# Side-chain replacements in a minibinder against a START-like domain

The target was a START-like domain-containing protein from Bacteroidota.

Target sequence: MKTSIIKEQFSIDYILNSSVKILFNRLSCPLGLSEWFADNVTLKDDIFTFHWGKHSQKARLLSVKEPDYIRFKWIDNKANESENDYYFEFQVFQDDLTGDVHLTVTDFASPDEIEDAKILWDTQINDLIRLIGA

Starting binder sequence: DEEEEDRARVRRYLKQLRFFYRPFFHRDDDDEDDEELREALSDLREFYRAITEFERRDGGVDERVLAILARIIERFEERLERR

The predicted pose of the binder on its target:
Amino acid sequence: MKTSIIKEQFSIDYILNSSVKILFNRLSCPLGLSEWFADNVTLKDDIFTFHWGKHSQKARLLSVKEPDYIRFKWIDNKANESENDYYFEFQVFQDDLTGDVHLTVTDFASPDEIEDAKILWDTQINDLIRLIGA
Amino acid sequence: DEEEEDRARVRRYLKQLRFFYRPFFHRDDDDEDDEELREALSDLREFYRAITEFERRDGGVDERVLAILARIIERFEERLERR
């Protein structure tokens, strides 16, 4: 009998130099995601397909509230992802006091993998920051 | 500008880590073909070699990301050994 490791929710907060509307578009629209998250992104119905080199990965759009958040669920080619409540999410808000625009990334990972997952997110969000600051 | 082209290539390889890391988190029930695993492992080893060479020559690559890549490679090797 296989024992599956239960994943824990974690979040990372980033401050980005962008308007809420422009940032949300880069987090939620296929063309916007194609600028930083993947080499190319397509959307058919509620299924996003992300391309990296010769590889691709699908995710289902679980929920979206523009310009607040967008939530995805990875789809395995074997469709095993439907057996759990795991997702990843981008949420945007602007702090009224500072004017700072925040991106909160929420994801799930096993306890011993959370640190690696955060580092990977940092790397990807750094690409987004580079796109915005250029 | 040769340095900038190399940096762009390394960035493209690092972007692909999201693809490979997802199978890493998506572990126990993945019945991928052995050939697919070997091809992925070959790609990952090439990425590791290219990124480490760039880091040694020019710097600027986060060594923590290299450590993640090495762990991903190790996990793929382990999966192949169990098949």

Every structure described here, and every gain, loss or tie in binding, was computed rather than measured.

1. The first candidate made two replacements in the binder, Arg22Met and Arg64Trp, and the predicted outcome for binding was essentially no change. In helix 1, Arg22 had rested against the target's Gln57 and Trp74, whereas Met22 met its Leu120 and Trp121. In helix 3, Trp64 kept target Ile119 and added Thr123. The binder shifted, and its Lys15 lost a backbone hydrogen bond with target Trp52, so gains and losses may have cancelled. The starting design remained the parent, the best design so far.

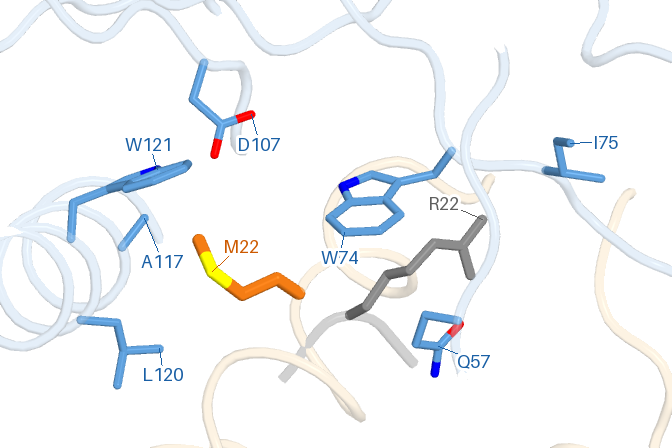
Arg22Met is shown with the old side chain in gray, the new one in orange, and target residues including Gln57, Trp74, Leu120 and Trp121 in blue. Only one of the repeated predictions is pictured each time, with dashes for its possible hydrogen bonds; a bond that most other predictions lack is treated as absent in the text.

2. Under Gln16Phe and Asp28Gln, predicted binding to the target was impaired. Phe16 kept the glutamine's contact with target Trp52 and reached His55, while binder loop position 28 lost its faint contact. The binder moved, giving up the Lys15 backbone hydrogen bond and the packing of its Phe19 against target His55 and Ser56. The added ring may have crowded its neighbors, and the parent was kept.

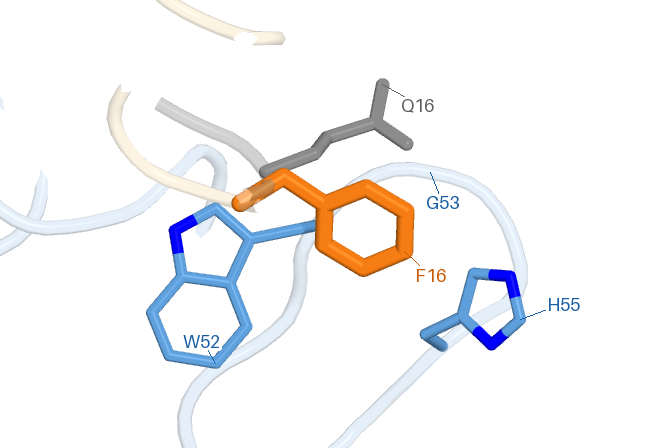
Gln16Phe is shown beside target Trp52, Gly53 and His55.

3. With Gln16Ala and Pro23Arg, predicted binding went up. The small Ala16 still touched target Trp52, and position 23 had no lasting target contact before or after. The binder's Lys15 gained target Trp36 and its Glu39 gained target Lys54, although some other contacts lapsed. Alanine favors helices and proline disrupts them, so a steadier helix 1 was a plausible explanation. Both replacements entered the new parent, their separate contributions unknown.

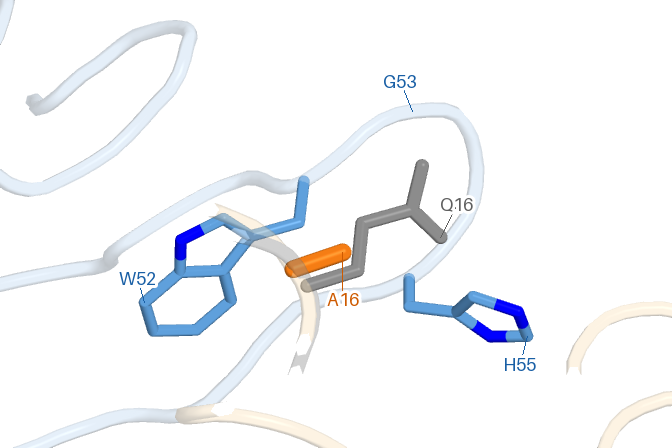
Gln16Ala is shown beside target Trp52, Gly53 and His55.

4. Once Lys15Leu and Asp28Tyr were introduced, the design became a far weaker binder in the prediction. Lys15 had lain against target Trp36, Phe37, Ala38 and Trp52, with a backbone hydrogen bond to the last. In the shifted complex, Leu15 met only target Gln124. Position 28 traded target Lys78 for a glancing contact with Lys2. A branched leucine may have fitted the aromatic patch less well than a long, flexible lysine. Neither replacement was kept.

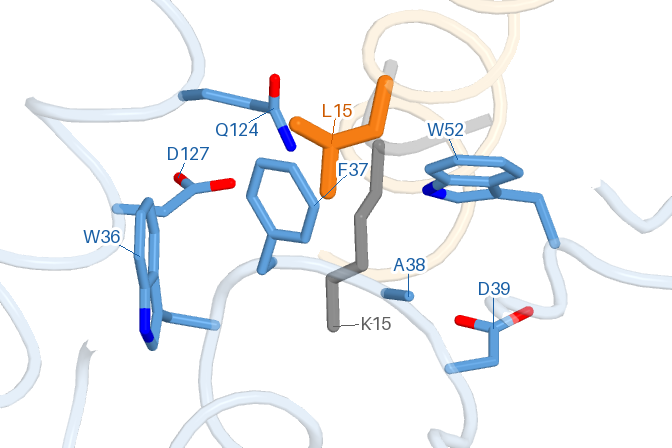
Lys15Leu is shown with target residues including Trp36, Phe37, Trp52 and Gln124.

5. Here Phe24Leu and His26Phe were examined, and computed binding was largely unaffected. Position 24 made no persistent target contact in either form. His26 had touched target Asp76, whereas Phe26 lay against target Lys7 and Tyr86. Elsewhere the binder's Phe19 and Phe20 gained packing, while its Lys15 and Arg18 stopped packing against target Trp52. The exchange appeared roughly even, and the parent stood.

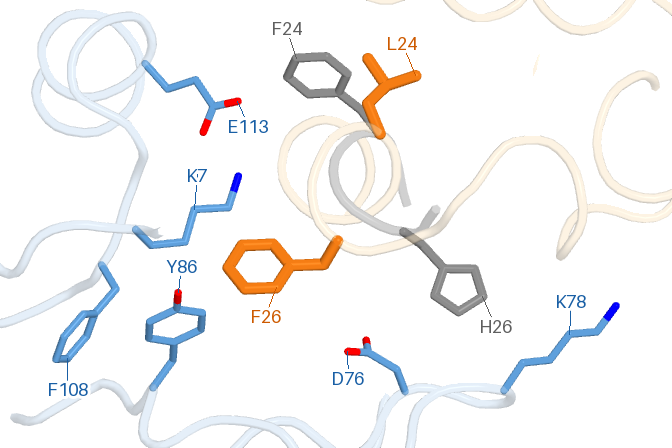
His26Phe and Phe24Leu are shown with target residues including Lys7, Asp76, Tyr86 and Glu113.

6. The binder next received Arg22Ile and Asp28Lys, and the predicted outcome was an improvement. Arg22 had formed a salt bridge with target Asp76 but also sat near the like charge of target Lys7. Ile22 removed both interactions and nestled against target Gln57 and Trp74, suggesting that a compact hydrophobic group suited this spot. Lys28 lost the aspartate's contact with target Lys78, and its share in the result could not be separated. Both were carried forward.

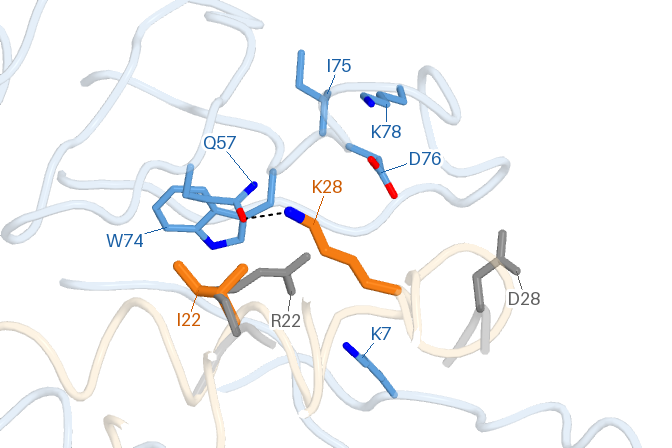
Arg22Ile and Asp28Lys are shown with target residues including Lys7, Gln57, Trp74, Asp76 and Lys78.

7. Under Arg82Ala, predicted binding was preserved. This position, near the end of helix 3, held no regular contact with the target as either arginine or alanine, which probably explained why removing its charge mattered so little. The parent kept Arg82.

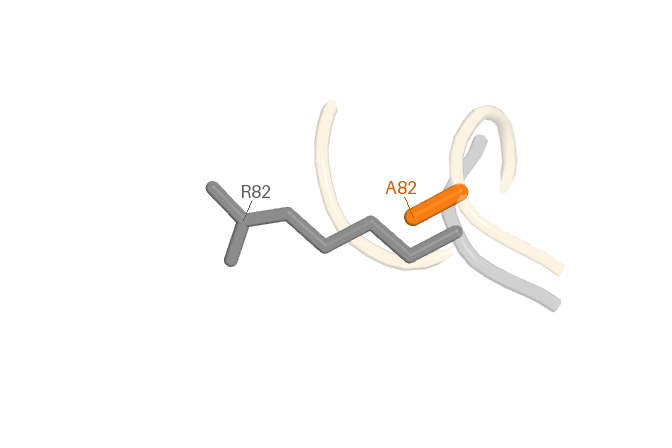
Arg82Ala is shown with no target residue near enough to be drawn.

8. With Ile22Phe and Arg64Glu, computed binding went down. Phe22 still met target Gln57 and Trp74, and Glu64 still met target Ile119, so the contacts did not explain the decline. The ring may have fitted less comfortably, or the glutamate may have been unwelcome near a target helix carrying Asp116 and Asp122. The candidate was set aside.

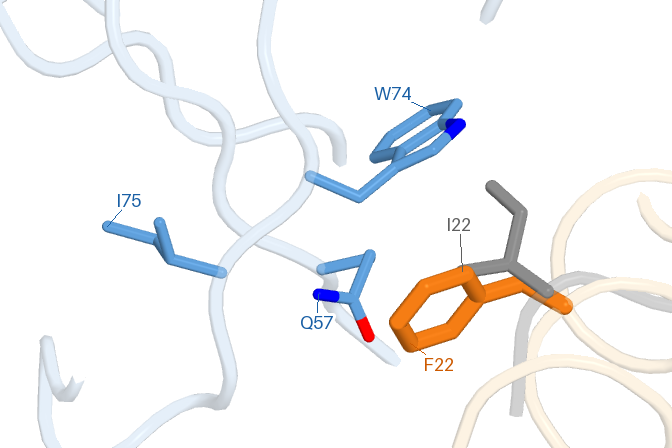
Ile22Phe is shown beside target Gln57, Trp74 and Ile75.

9. Once Arg18Gln was introduced, the design was predicted to be a weaker binder. From helix 1, Arg18 had reached target Phe37, Trp52, Leu120 and Trp121 and formed a hydrogen bond with Gln124. The shorter glutamine still touched Phe37, Trp52 and Gln124 but lost Leu120, Trp121 and the hydrogen bond. This lone replacement pointed to the value of arginine's reach and its flat, charged tip, which packs well among aromatic rings. Arg18 stayed.

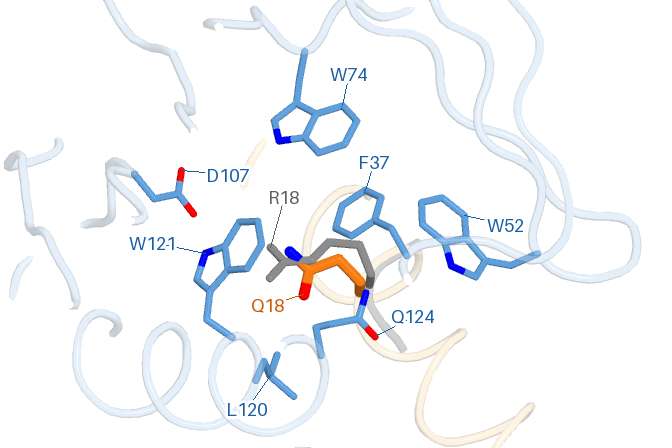
Arg18Gln is shown with target residues including Phe37, Trp52, Leu120, Trp121 and Gln124.

10. This candidate tested Arg11Lys and Val65Ile, which left modelled binding about the same. Arg11 in helix 1 had been close to the like charge of target Arg130, whereas Lys11 had no consistent partner. In helix 3, Ile65 settled against target Ile119 and Thr123, which valine had only grazed. Both changes looked chemically favorable, yet together they brought no clear benefit, and the parent was retained.

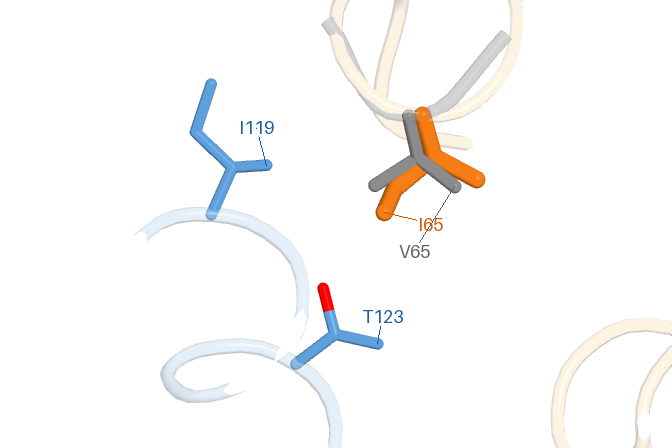
Val65Ile is shown beside target Ile119 and Thr123.

11. Arg11Phe and Lys15Trp were made in the binder, and the predicted outcome was a steep decline. Phe11 lay against target Asp127. Trp15 touched target Trp36, Phe37, Ala38 and Trp52 but lacked the lysine's backbone hydrogen bond. The binder shifted, and the salt bridge from its Glu39 to target Lys54 broke. The bulky rings may have kept helix 1 from seating as before. Both replacements were dropped.

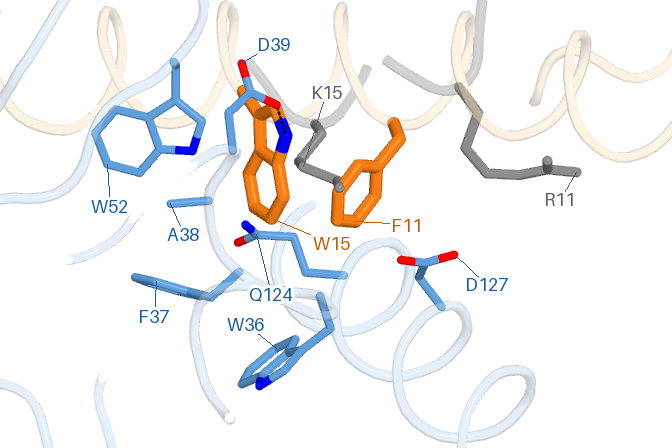
Lys15Trp and Arg11Phe are shown with target residues including Trp36, Phe37, Trp52 and Asp127.

12. Under Phe25Ser and Ile68Val, predicted binding was improved. Ser25 kept a backbone hydrogen bond with target Lys7 and removed an aromatic ring from beside the acidic target Glu113. Val68, in helix 3, still touched target Asp116 and Ile119. The binder's Phe20, Arg71 and Arg75 gained contacts with target His55, Asp116 and Asp112, respectively, the last a salt bridge. Smaller side chains may have let the helices settle better, and this candidate became the parent.

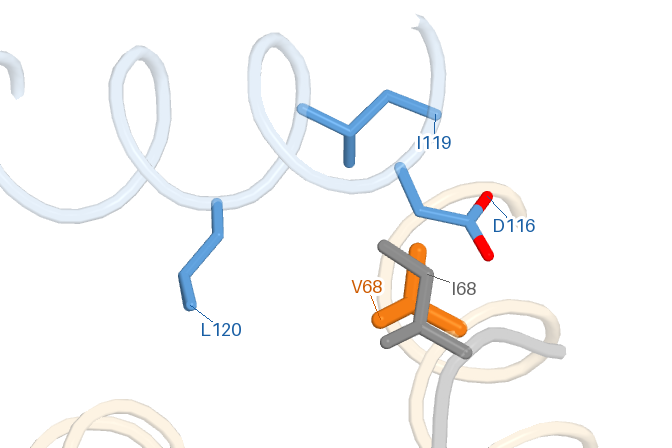
Ile68Val is shown beside target Asp116, Ile119 and Leu120.

13. With Phe20Leu and Phe24Thr, computed binding fell sharply. Phe20 had leaned on target His55 and Phe24 had brushed target Glu113, but neither new residue held a target contact. Loss of the ring against His55 may have mattered, as may threonine's modest tendency to form helices, though the contacts hardly accounted for so large a fall. The parent was unchanged.

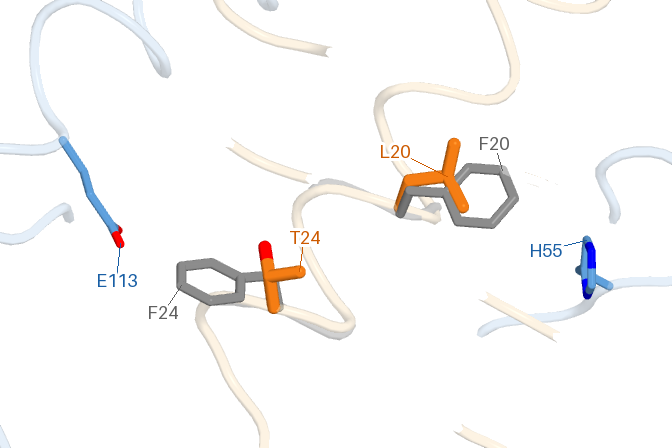
Phe20Leu and Phe24Thr are shown with target His55 and Glu113.

14. Once Tyr21His and Arg75Tyr were introduced, the design was predicted to bind neither more tightly nor more weakly. His21 preserved the tyrosine's packing against target Ala117 and Leu120, while Tyr75 gave up salt bridges with target Asp112 and Glu113. A smaller ring seemed adequate at position 21, and those bridges seemed dispensable, unless the two effects offset each other. Neither replacement was adopted.

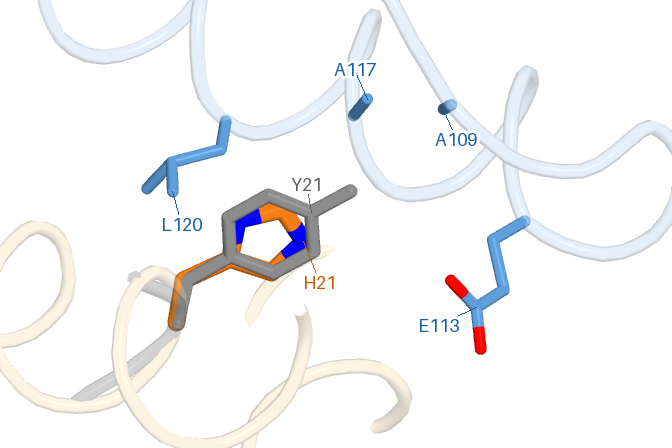
Tyr21His is shown beside target Ala109, Glu113, Ala117 and Leu120.

15. Here Phe24Leu was examined alone, and predicted binding was enhanced. Phe24 had only skimmed target Glu113 and Leu24 made no lasting contact, so the benefit was probably indirect. The binder's Ser25 gained a hydrogen bond with Glu113 and its Arg64 a salt bridge with target Asp122, although its Arg75 lost target Asp112. In candidate 5, the same replacement had brought no gain, but there it came with His26Phe and without Ser25. This time Leu24 joined the parent.

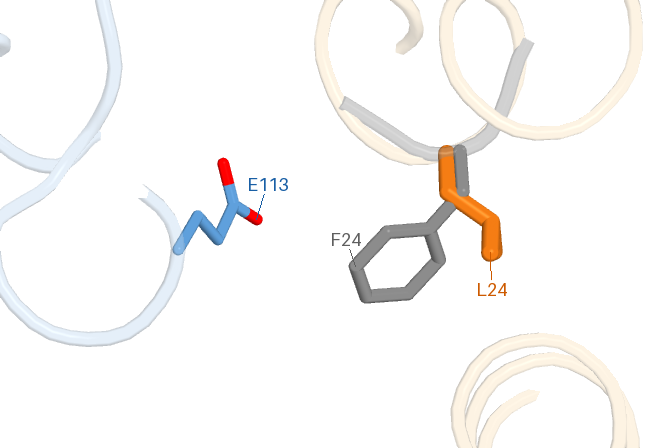
Phe24Leu is shown near target Glu113.

16. The binder was given Lys28Met and Val68Thr, and the outcome was a large decline in predicted binding. Loop position 28 stayed free of stable target contacts. Val68 had sat against target Asp116, Ile119 and Leu120, whereas Thr68 held none of them in the displaced complex, and binder Ser25 lost its bond with target Glu113. Threonine resembles valine in shape, so its polar hydroxyl facing a largely hydrophobic patch was the likelier cause. The parent was kept.

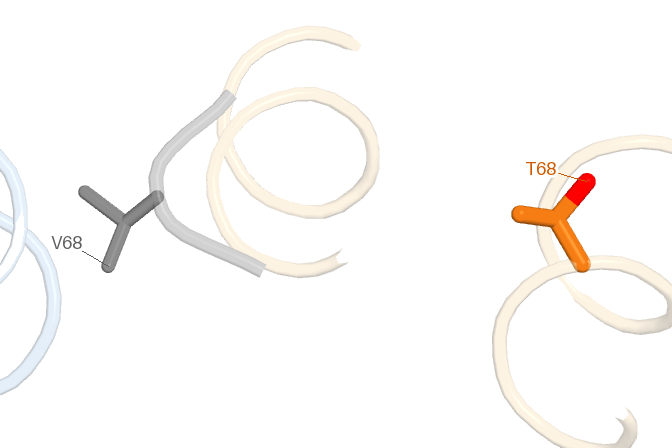
Val68Thr is shown with the old binder overlaid on the new pose and no target residue near enough to be drawn.

17. Under His26Phe, modelled binding was maintained. His26 had formed a hydrogen bond with target Lys7 and touched Trp74. Phe26 could not make that bond but lay against target Lys7, Trp74 and Tyr86. Broader packing apparently made up for the lost polar interaction, and the parent kept its histidine.

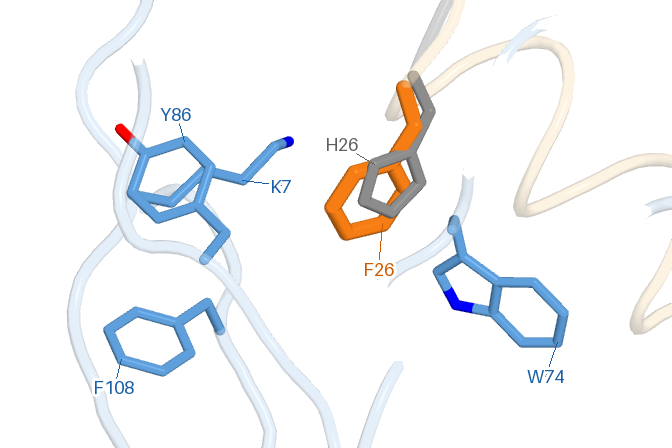
His26Phe is shown beside target Lys7, Trp74, Tyr86 and Phe108.

18. With His26Phe and Arg64Lys, predicted binding stayed about where it was. Phe26 again exchanged a hydrogen bond for wider packing. Lys64 remained against target Ile119 but lost the arginine's salt bridge with target Asp122. Since His26Phe alone had been neutral, that bridge probably contributed little. Neither replacement was carried forward.

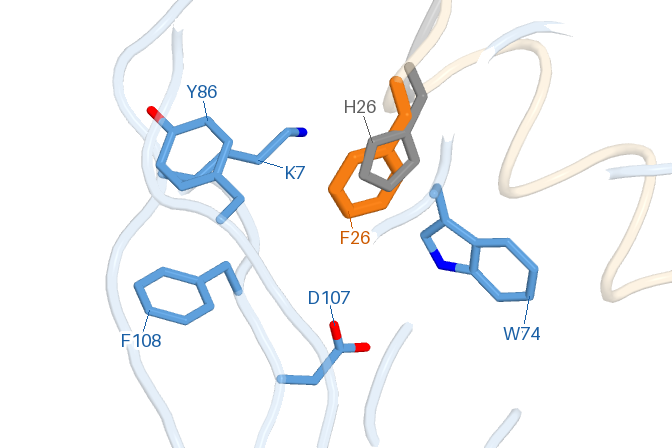
His26Phe is shown with target Lys7, Trp74, Tyr86, Asp107 and Phe108.

The best design overall was candidate 15, which carried Gln16Ala, Arg22Ile, Pro23Arg, Phe24Leu, Phe25Ser, Asp28Lys and Ile68Val. It was predicted to bind far better than the starting design, with a confidently modelled interface.

Final binder sequence: DEEEEDRARVRRYLKALRFFYIRLSHRKDDDEDDEELREALSDLREFYRAITEFERRDGGVDERVLAVLARIIERFEERLERR

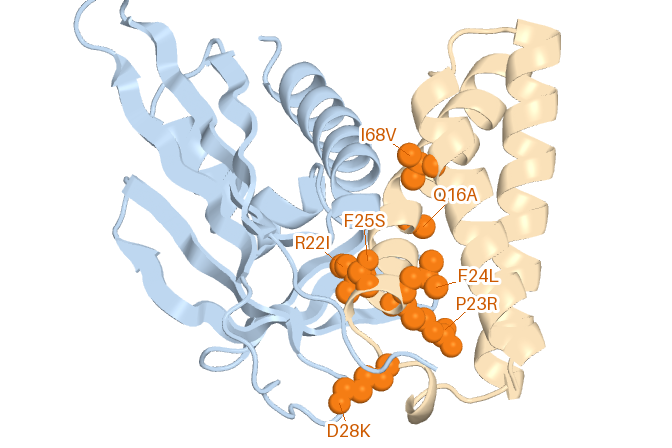
The final complex is shown with the target in pale blue, the binder in pale orange, and side chains that differ from the start as orange spheres.

The predictions favored a binder that laid helix 1 across the target's aromatic surface. Long, positively charged side chains suited binder positions 15 and 18. Lys15 lay along target Trp36, Phe37 and Trp52 and formed a salt bridge with Asp39, while Arg18 reached target Trp121 and Gln124. Rings at binder positions 19, 20 and 21 covered target Trp52, His55 and Leu120. Around this core, the favored combination had a small Ala16, a compact hydrophobic Ile22 against target Trp74, no proline at 23, leucine at 24, and a small polar Ser25 beside target Glu113.

The other helices supported this arrangement. In helix 3, the predictions favored a small nonpolar Val68 against target Ile119 and Leu120, with binder Arg71 pairing with target Asp116. In helix 2, Glu39 and Asp43 paired with target Lys54. These charged binder residues, like Phe19, were never replaced, so their importance was inferred from contacts alone. Binder position 26 accepted histidine or phenylalanine, and the salt bridges from positions 64 and 75 appeared optional.

The predictions disfavored shortening binder Arg18 to glutamine. They also went against candidates with leucine or tryptophan at 15, phenylalanine at 16, Phe22 with Glu64, Leu20 with Thr24, or a polar residue at 68, although each of those results came from paired replacements. Overall, they favored keeping the long anchoring side chains and trimming their neighbors over adding bulk.